Designing a minibinder against a Bacteroidota single-stranded DNA-binding protein

The target is single-stranded DNA-binding protein from Bacteroidota.

Target sequence: MNITGRLTRDAEVRTTSQQKQVVNFSVAINDSYRNKQGERIEQTTYFDCSYWITPNVAKILTKGSLVELSGRVTARAWTGNDGEAHAGLNFHTSQIKLHGGSRRTETVQATTGTSYKKTEDDLPF

Starting binder sequence: PNHPPPPGTMAGRLMFRREAMEMLVAVLKRKGKKAKELTVEIDPDDPNYMAKTRRQIAELAAQ

Predicted structure:
């Protein structure tokens, strides 16, 4: 299953008691549609994601990052410390695609910073 | 732009998630002290996932 959304906060790396590392992050998927009355309805779906393959990806998973994830979805319900029942969606992530095309495009368009890369090309005689 | 997302896209497929979560909460409350957490898999790529997920929840309720 694939989902596409933005991180709500920077990813965290956690180490389990079995000395395995997991990357935890939350992804929001925004939907917008109009109801029968013509009113705009906005809806956000959150997934609590885990990624067990390598901790190194966490450094590129920052708040607001646009990601496409492949994996498996579970629904979970639990009793909180307050005695109340809670529910949520978990995503067991097998693949992460960061939409870096926007980063590359924005870098070229936003700053013209590419003009700085060529200053030391020629030698003085 | 000649290919708008179908009505059954990720947004449509995720519609059942709310129902599944509500059903799990109801089962958790019925079990009381016997259970602290319940989990079911949802596979929206399976055309029968709603029925399969409901079956999983019914099995948890019967335990």
């Amino acid at each position: 299953m694939n989902i596409t959304g933005r991180l709500t906060r920077d990813a965290e790396v956690r180490t389990t008691s079995q000395q395995k590392q997991v990357v935890n992050f939350s992804v929001a998927i925004n939907d917008s549609y109009r109801n029968k009355q013509g009113e705009r309805i906005e809806q956000t779906t959150y997934f609590d994601c885990s990624y067990w393959i390598t901790p190194n990806v966490a450094k590129i998973l920052t708040k607001g990052s646009l990601v496409e994830l492949s994996g498996r979805v579970t629904a979970r319900a639990w009793t909180g410390n307050d005695g109340e029942a809670h529910a949520g969606l978990n995503f067991h992530t097998s693949q992460i695609k960061l939409h870096g095309g926007s980063r590359r495009t924005e870098t070229v368009q936003a700053t013209t910073g590419t003009s700085y890369k060529k200053t030391e090309d020629d030698l003085p005689f | 732009p000649n290919h708008p997302p179908p009505p059954g896209t990720m947004a449509g497929r995720l519609m059942f998630r709310r129902e599944a979560m509500e059903m799990l909460v109801a089962v958790l409350k019925r079990k009381g002290k016997k259970a602290k957490e319940l989990t079911v898999e949802i596979d929206p790529d399976d055309p029968n996932y709603m029925a399969k997920t409901r079956r999983q929840i019914a099995e948890l309720a019967a335990q």

Every structure and outcome here is a computed prediction, and none has been measured in a laboratory.

In round one, the binder's Leu38Tyr replacement is predicted to be deleterious. This strand residue keeps its backbone hydrogen bond to target Ala77, while the distant binder Met10 loses target Ile3. The local contacts do not explain the decline, and the starting design remains the baseline.

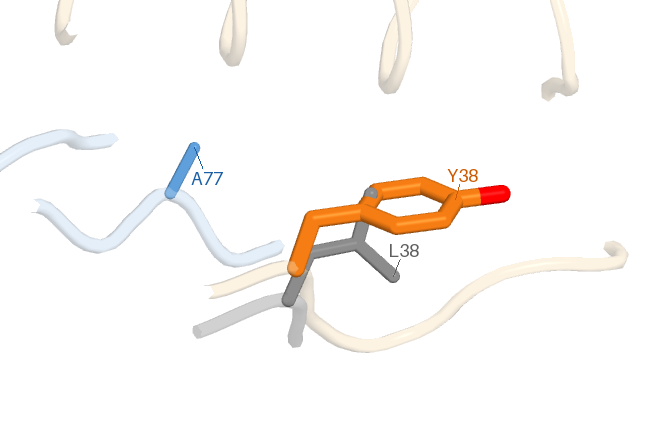
Leu38Tyr beside target Ala77, with the old side chain gray, the new one orange and target residues blue. Each close-up shows one of several predicted models, with close polar atoms joined by dashes; the text counts only contacts that most of the models share.

Round two, Leu24Phe in the binder's first helix, scores below the baseline. Leucine rests against target Ala75 and Arg76, whereas phenylalanine finds no lasting partner. The binder moves, and its Met21 trades target Ala87 and Gly88 for Ala75 and Ala77. The ring may be too bulky here, and leucine stays.

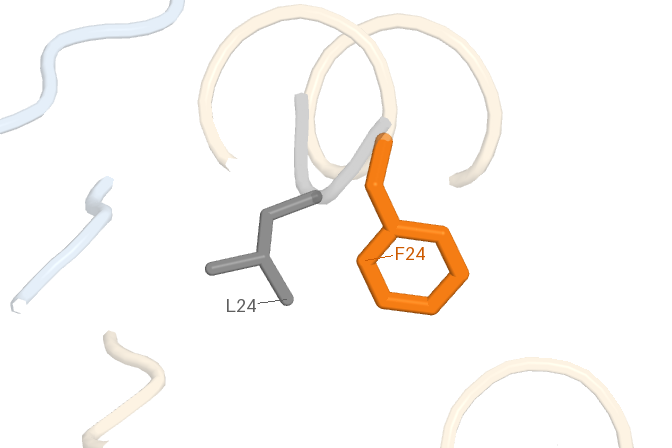
Leu24Phe, with the old binder superimposed on the new pose.

Next, Val25Phe in the same helix ranks worse. Valine only grazes target Ala77, Ala85, His86 and Ala87, and phenylalanine presses against the last three. More contact is not necessarily a better fit, perhaps because a rigid ring adapts poorly to this patch.

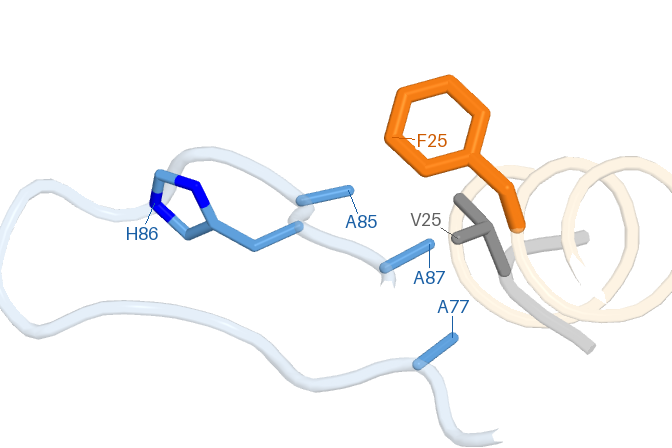
Val25Phe with target Ala77, Ala85, His86 and Ala87.

Round four brings Thr39Glu to the binder's strand, and it is expected to help. Threonine just brushes target Thr74, Ala75 and Arg76. The longer glutamate lies along Thr74 and Arg76 and hydrogen-bonds to Thr74 and His92. Its negative charge probably also suits the nearby arginine. This design becomes the baseline.

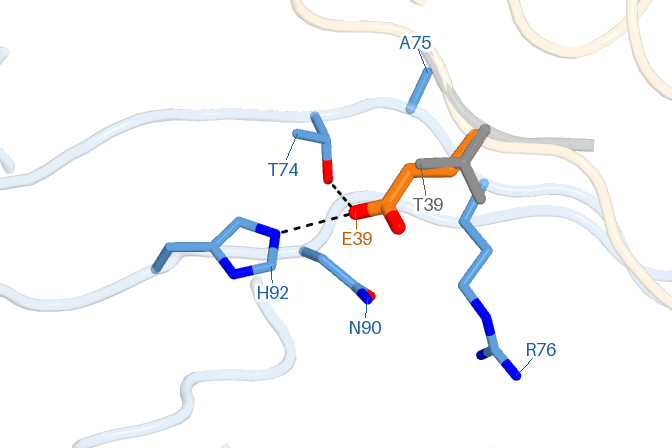
Thr39Glu with target Thr74, Ala75, Arg76, Asn90 and His92.

The Val25Leu replacement in round five is predicted to be neutral. In this baseline valine contacts target Ala85, and leucine extends that to Ala77, His86 and Ala87. A flexible aliphatic chain seems easier to accommodate than phenylalanine, but the extra contact earns nothing, so valine stays.

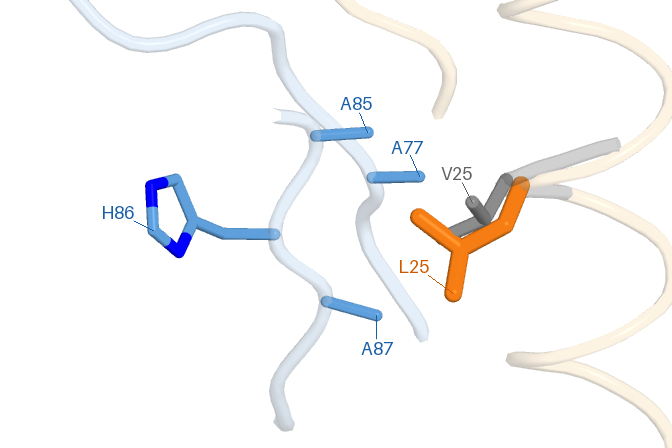
Val25Leu with target Ala77, Ala85, His86 and Ala87.

Round six, Val40Asn, scores below the baseline. The backbone hydrogen bond to target Ala75 survives, so the contacts offer no clear cause. Asparagine is polar and less inclined than valine to form a strand, which could unsettle this part of the binder.

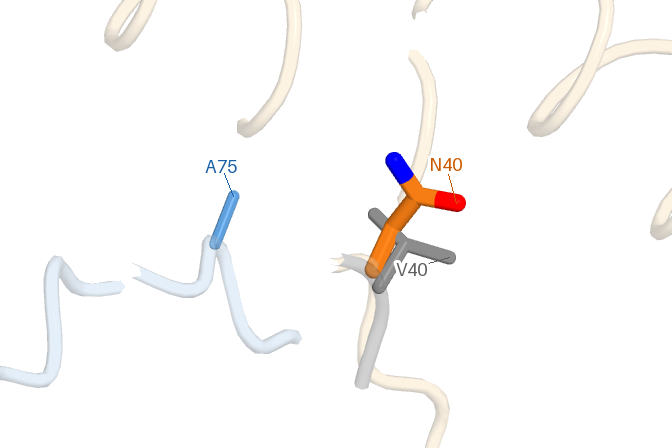
Val40Asn beside target Ala75.

Reversing a charge with Glu39Arg in round seven is expected to hurt. Arginine still lies against target Thr74 and Arg76, but it loses the hydrogen bonds to Thr74 and His92 and brings a positive charge close to Arg76. Lost bonds and repulsion are plausible causes, although contacts near the binder's N-terminus also rearrange. Glutamate is retained.

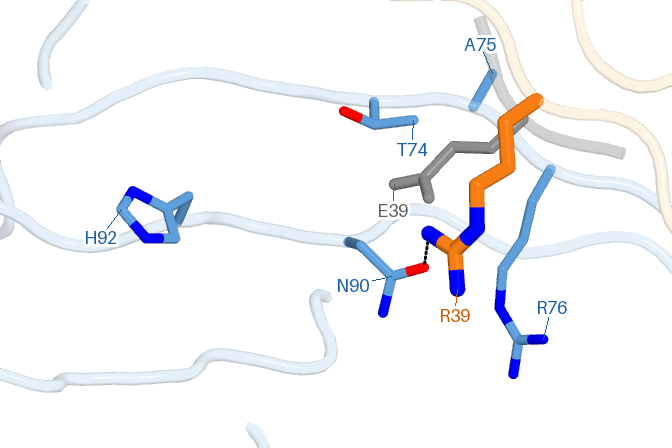
Glu39Arg with target Thr74, Ala75, Arg76, Asn90 and His92.

In round eight, Leu38Trp ranks far worse. Leucine's backbone bonds to target Ala77, but with tryptophan the binder cannot be placed reliably, so no new contacts can be read. Such a large side chain may disturb how the strand sits.

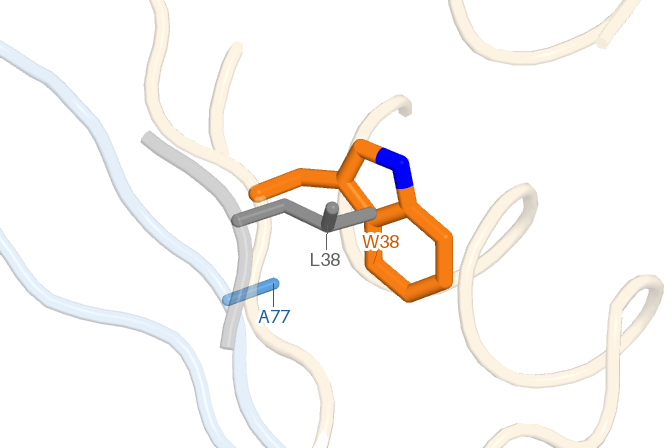
Leu38Trp beside target Ala77.

Round nine pairs Pro5Ser with Thr9Arg, and the combination scores level with the baseline. In the binder's N-terminal loop, Pro5 touches target Tyr33 and Gln43, and Thr9 touches target Asp31. Neither new residue holds a contact, but binder Leu14 picks up Asp31 and Tyr33. The loop's contacts appear replaceable, and the pair is not kept.

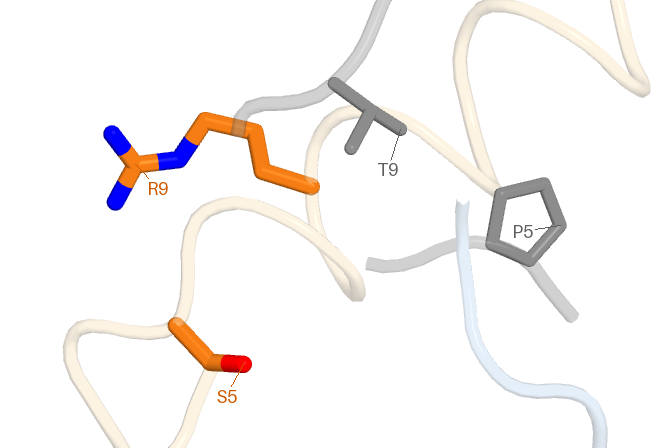
Pro5Ser and Thr9Arg, with the old binder superimposed on the new pose.

Leu14Tyr, in round ten, ranks about the same. Leucine in the first helix meets target Met1 and Phe47, while tyrosine meets Gln43 instead. Binder Met21 gains target Leu89 as several N-terminal contacts disappear. Gains and losses may cancel, and the baseline stands.

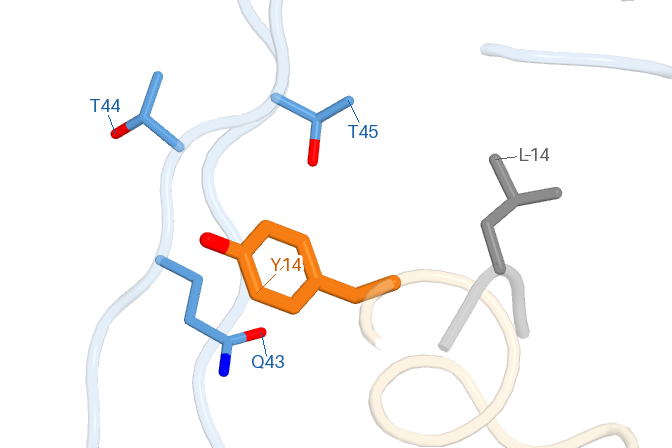
Leu14Tyr with target Gln43, Thr44 and Thr45, the old binder overlaid on the new pose.

Round eleven combines His3Pro and Arg13Ile and is predicted to be deleterious. Proline gives up the loop histidine's contact with target Asn35. In the helix, isoleucine settles against target Met1, which arginine only skims. Binder Thr9 and Met10 also lose their links to target Asp31. Neither replacement can be blamed alone, and both are dropped.

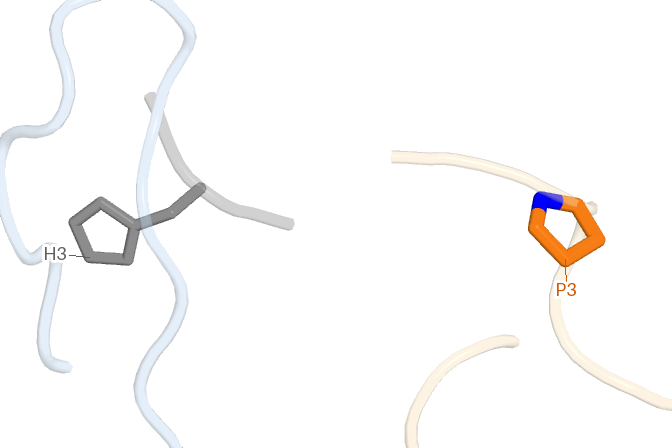
His3Pro, with the old binder superimposed on the new pose.

In round twelve, Glu41Tyr is expected to make little difference. In this baseline the strand glutamate only lightly meets target Arg72, Val73 and Thr74, and tyrosine leans on Arg72. Either an acid or an aromatic ring can suit an arginine, which may explain the tolerance. Glutamate stays.

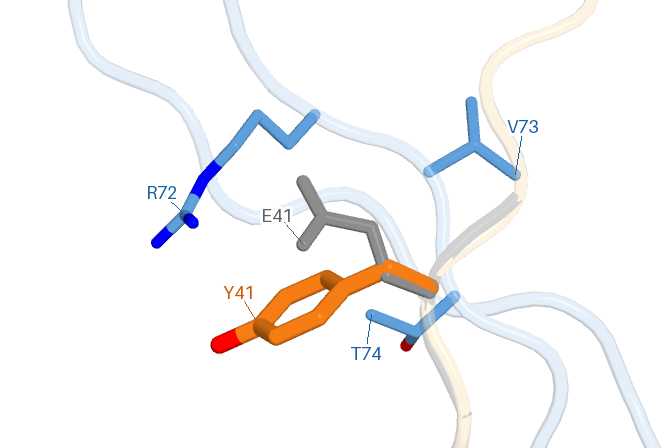
Glu41Tyr with target Arg72, Val73 and Thr74.

Round thirteen, Leu24Asn, scores far below the baseline. Asparagine makes a hydrogen bond to the backbone of target Ala75 but gives up leucine's packing against Ala75 and Arg76. The bond probably cannot repay the loss of a nonpolar surface. Taken with phenylalanine, this suggests that both size and hydrophobicity matter here.

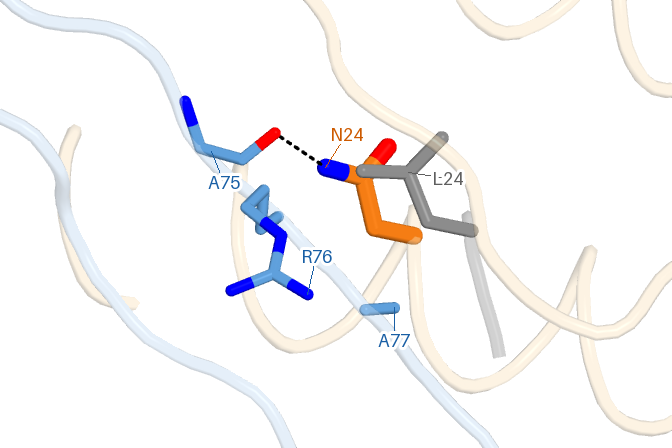
Leu24Asn with target Ala75, Arg76 and Ala77.

Round fourteen joins Pro4His with Gln56Arg, and the pair ranks better. Loop position 4 only grazes target Tyr33 before and after, and position 56, in the binder's second helix, has no stable target contact in either form. Binder Glu41 gains contact with target Arg72, but the cause of the improvement is unclear. Both replacements enter the baseline, with neither credited alone.

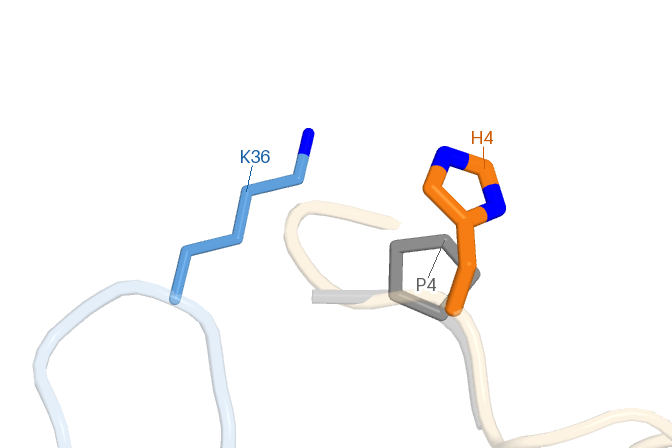
Pro4His beside target Lys36.

Arg17Leu, in round fifteen, is predicted to be strongly beneficial. In the first helix, arginine contacts only target Leu89, whereas leucine nestles among Met1, Phe47, Val73 and Leu89. These nonpolar residues likely favor a partner that can be buried without the cost of stripping water from a charge. Binder Leu14 also gains target Ile29 and Thr45, while some N-terminal contacts fall away. This is the new baseline.

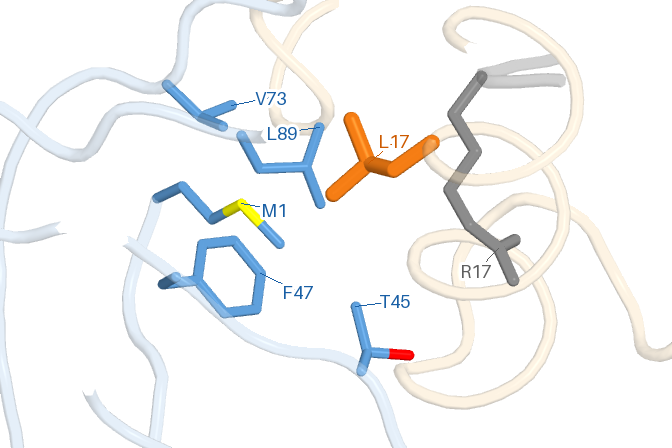
Arg17Leu with target Met1, Thr45, Phe47, Val73 and Leu89.

Round sixteen combines Leu38Tyr with Asp45Met and scores about even. Tyrosine preserves the backbone bond to target Ala77. In the loop after the strand, methionine loses aspartate's hydrogen bond to the backbone of target Met1 and makes only slight contact there. Elsewhere, binder Arg18 gains a salt bridge to target Asp31. The cost of tyrosine in round one may be offset by the second replacement or depend on the baseline. Neither is kept.

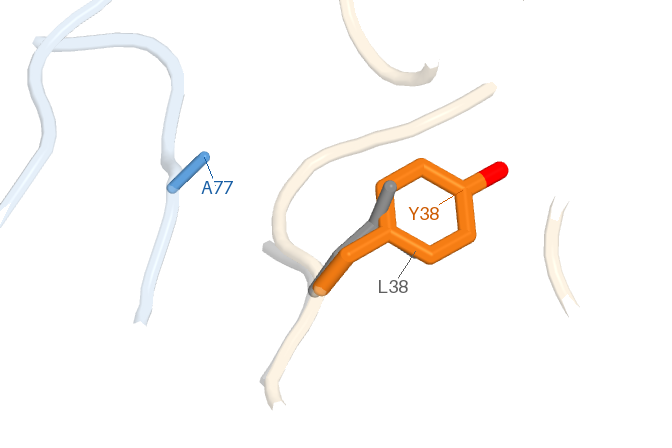
Leu38Tyr beside target Ala77.

In round seventeen, Val40Leu is predicted to be neutral. The backbone bond to target Ala75 persists, as it does with asparagine, which suggests that the nonpolar side chain is what makes leucine the more acceptable substitute. Valine remains.

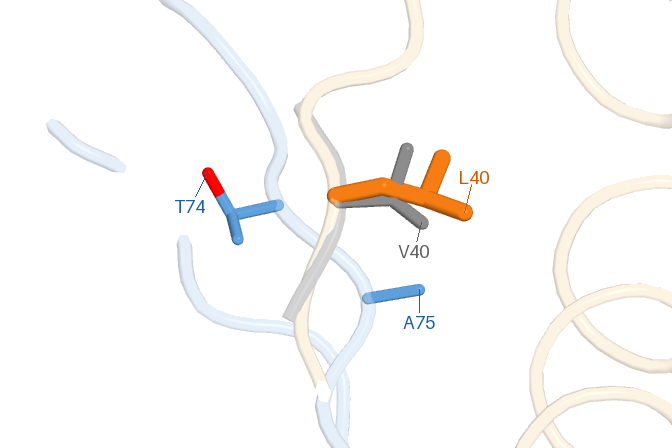
Val40Leu with target Thr74 and Ala75.

Round eighteen, Lys36Glu in the loop before the binder's strand, ranks alongside the baseline. Both residues bond to target Thr79 through the backbone, which may be why reversing the charge matters little. Binder Arg18 again gains a salt bridge to target Asp31 with no overall benefit, and lysine stays.

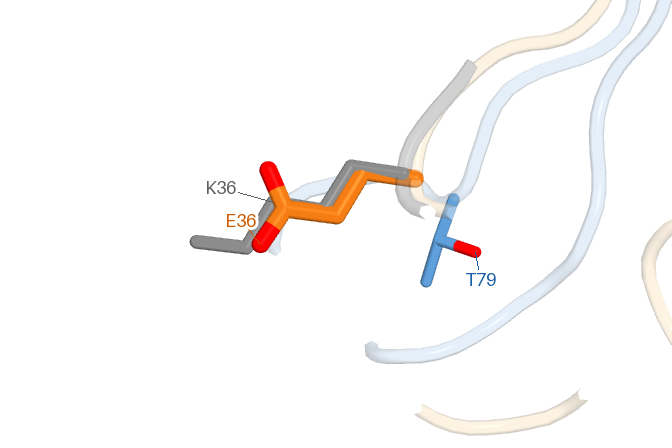
Lys36Glu beside target Thr79.

The best design is the baseline from round fifteen, carrying Pro4His, Arg17Leu, Thr39Glu and Gln56Arg. It ranks far better than the start, and its interface is predicted with confidence.

Final binder sequence: PNHHPPPGTMAGRLMFLREAMEMLVAVLKRKGKKAKELEVEIDPDDPNYMAKTRRRIAELAAQ

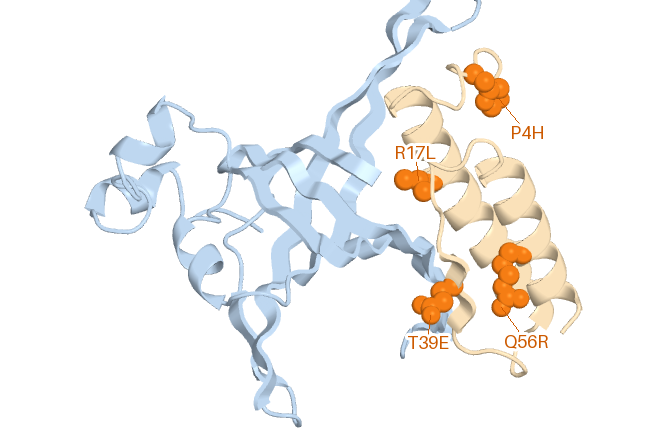
The whole final complex, with the target pale blue, the binder pale orange and side chains that differ from the start as orange spheres.

Against this target, the predictions favor a binder that pairs a strand with the target's own and lays a largely nonpolar helix face beside it. Binder residues 36, 38, 40 and 42 make backbone bonds to target Thr79, Ala77, Ala75 and Val73. Leucine is the safest choice tried at 38, and valine or leucine suits 40. Glutamate is favored at 39, near target Arg76, although its hydrogen bonds are not evident in the final model. Binder Glu37 and Glu41 form salt bridges with target Arg76 and Arg72, though tyrosine serves about as well at 41.

On the helix, the predictions most clearly favor leucine at 17, facing target Met1, Phe47, Val73 and Leu89, and leucine at 24, against target Ala75 and Arg76. Binder Leu14, Met21 and Leu28 extend this surface, and position 25 accepts valine or leucine. The choices predicted to be worth avoiding are arginine at 17 or 39, asparagine at 24 or 40, phenylalanine at 24 or 25, and tryptophan at 38, where tyrosine is also a risk. Added contacts count for little unless the side chain's size and polarity suit the site.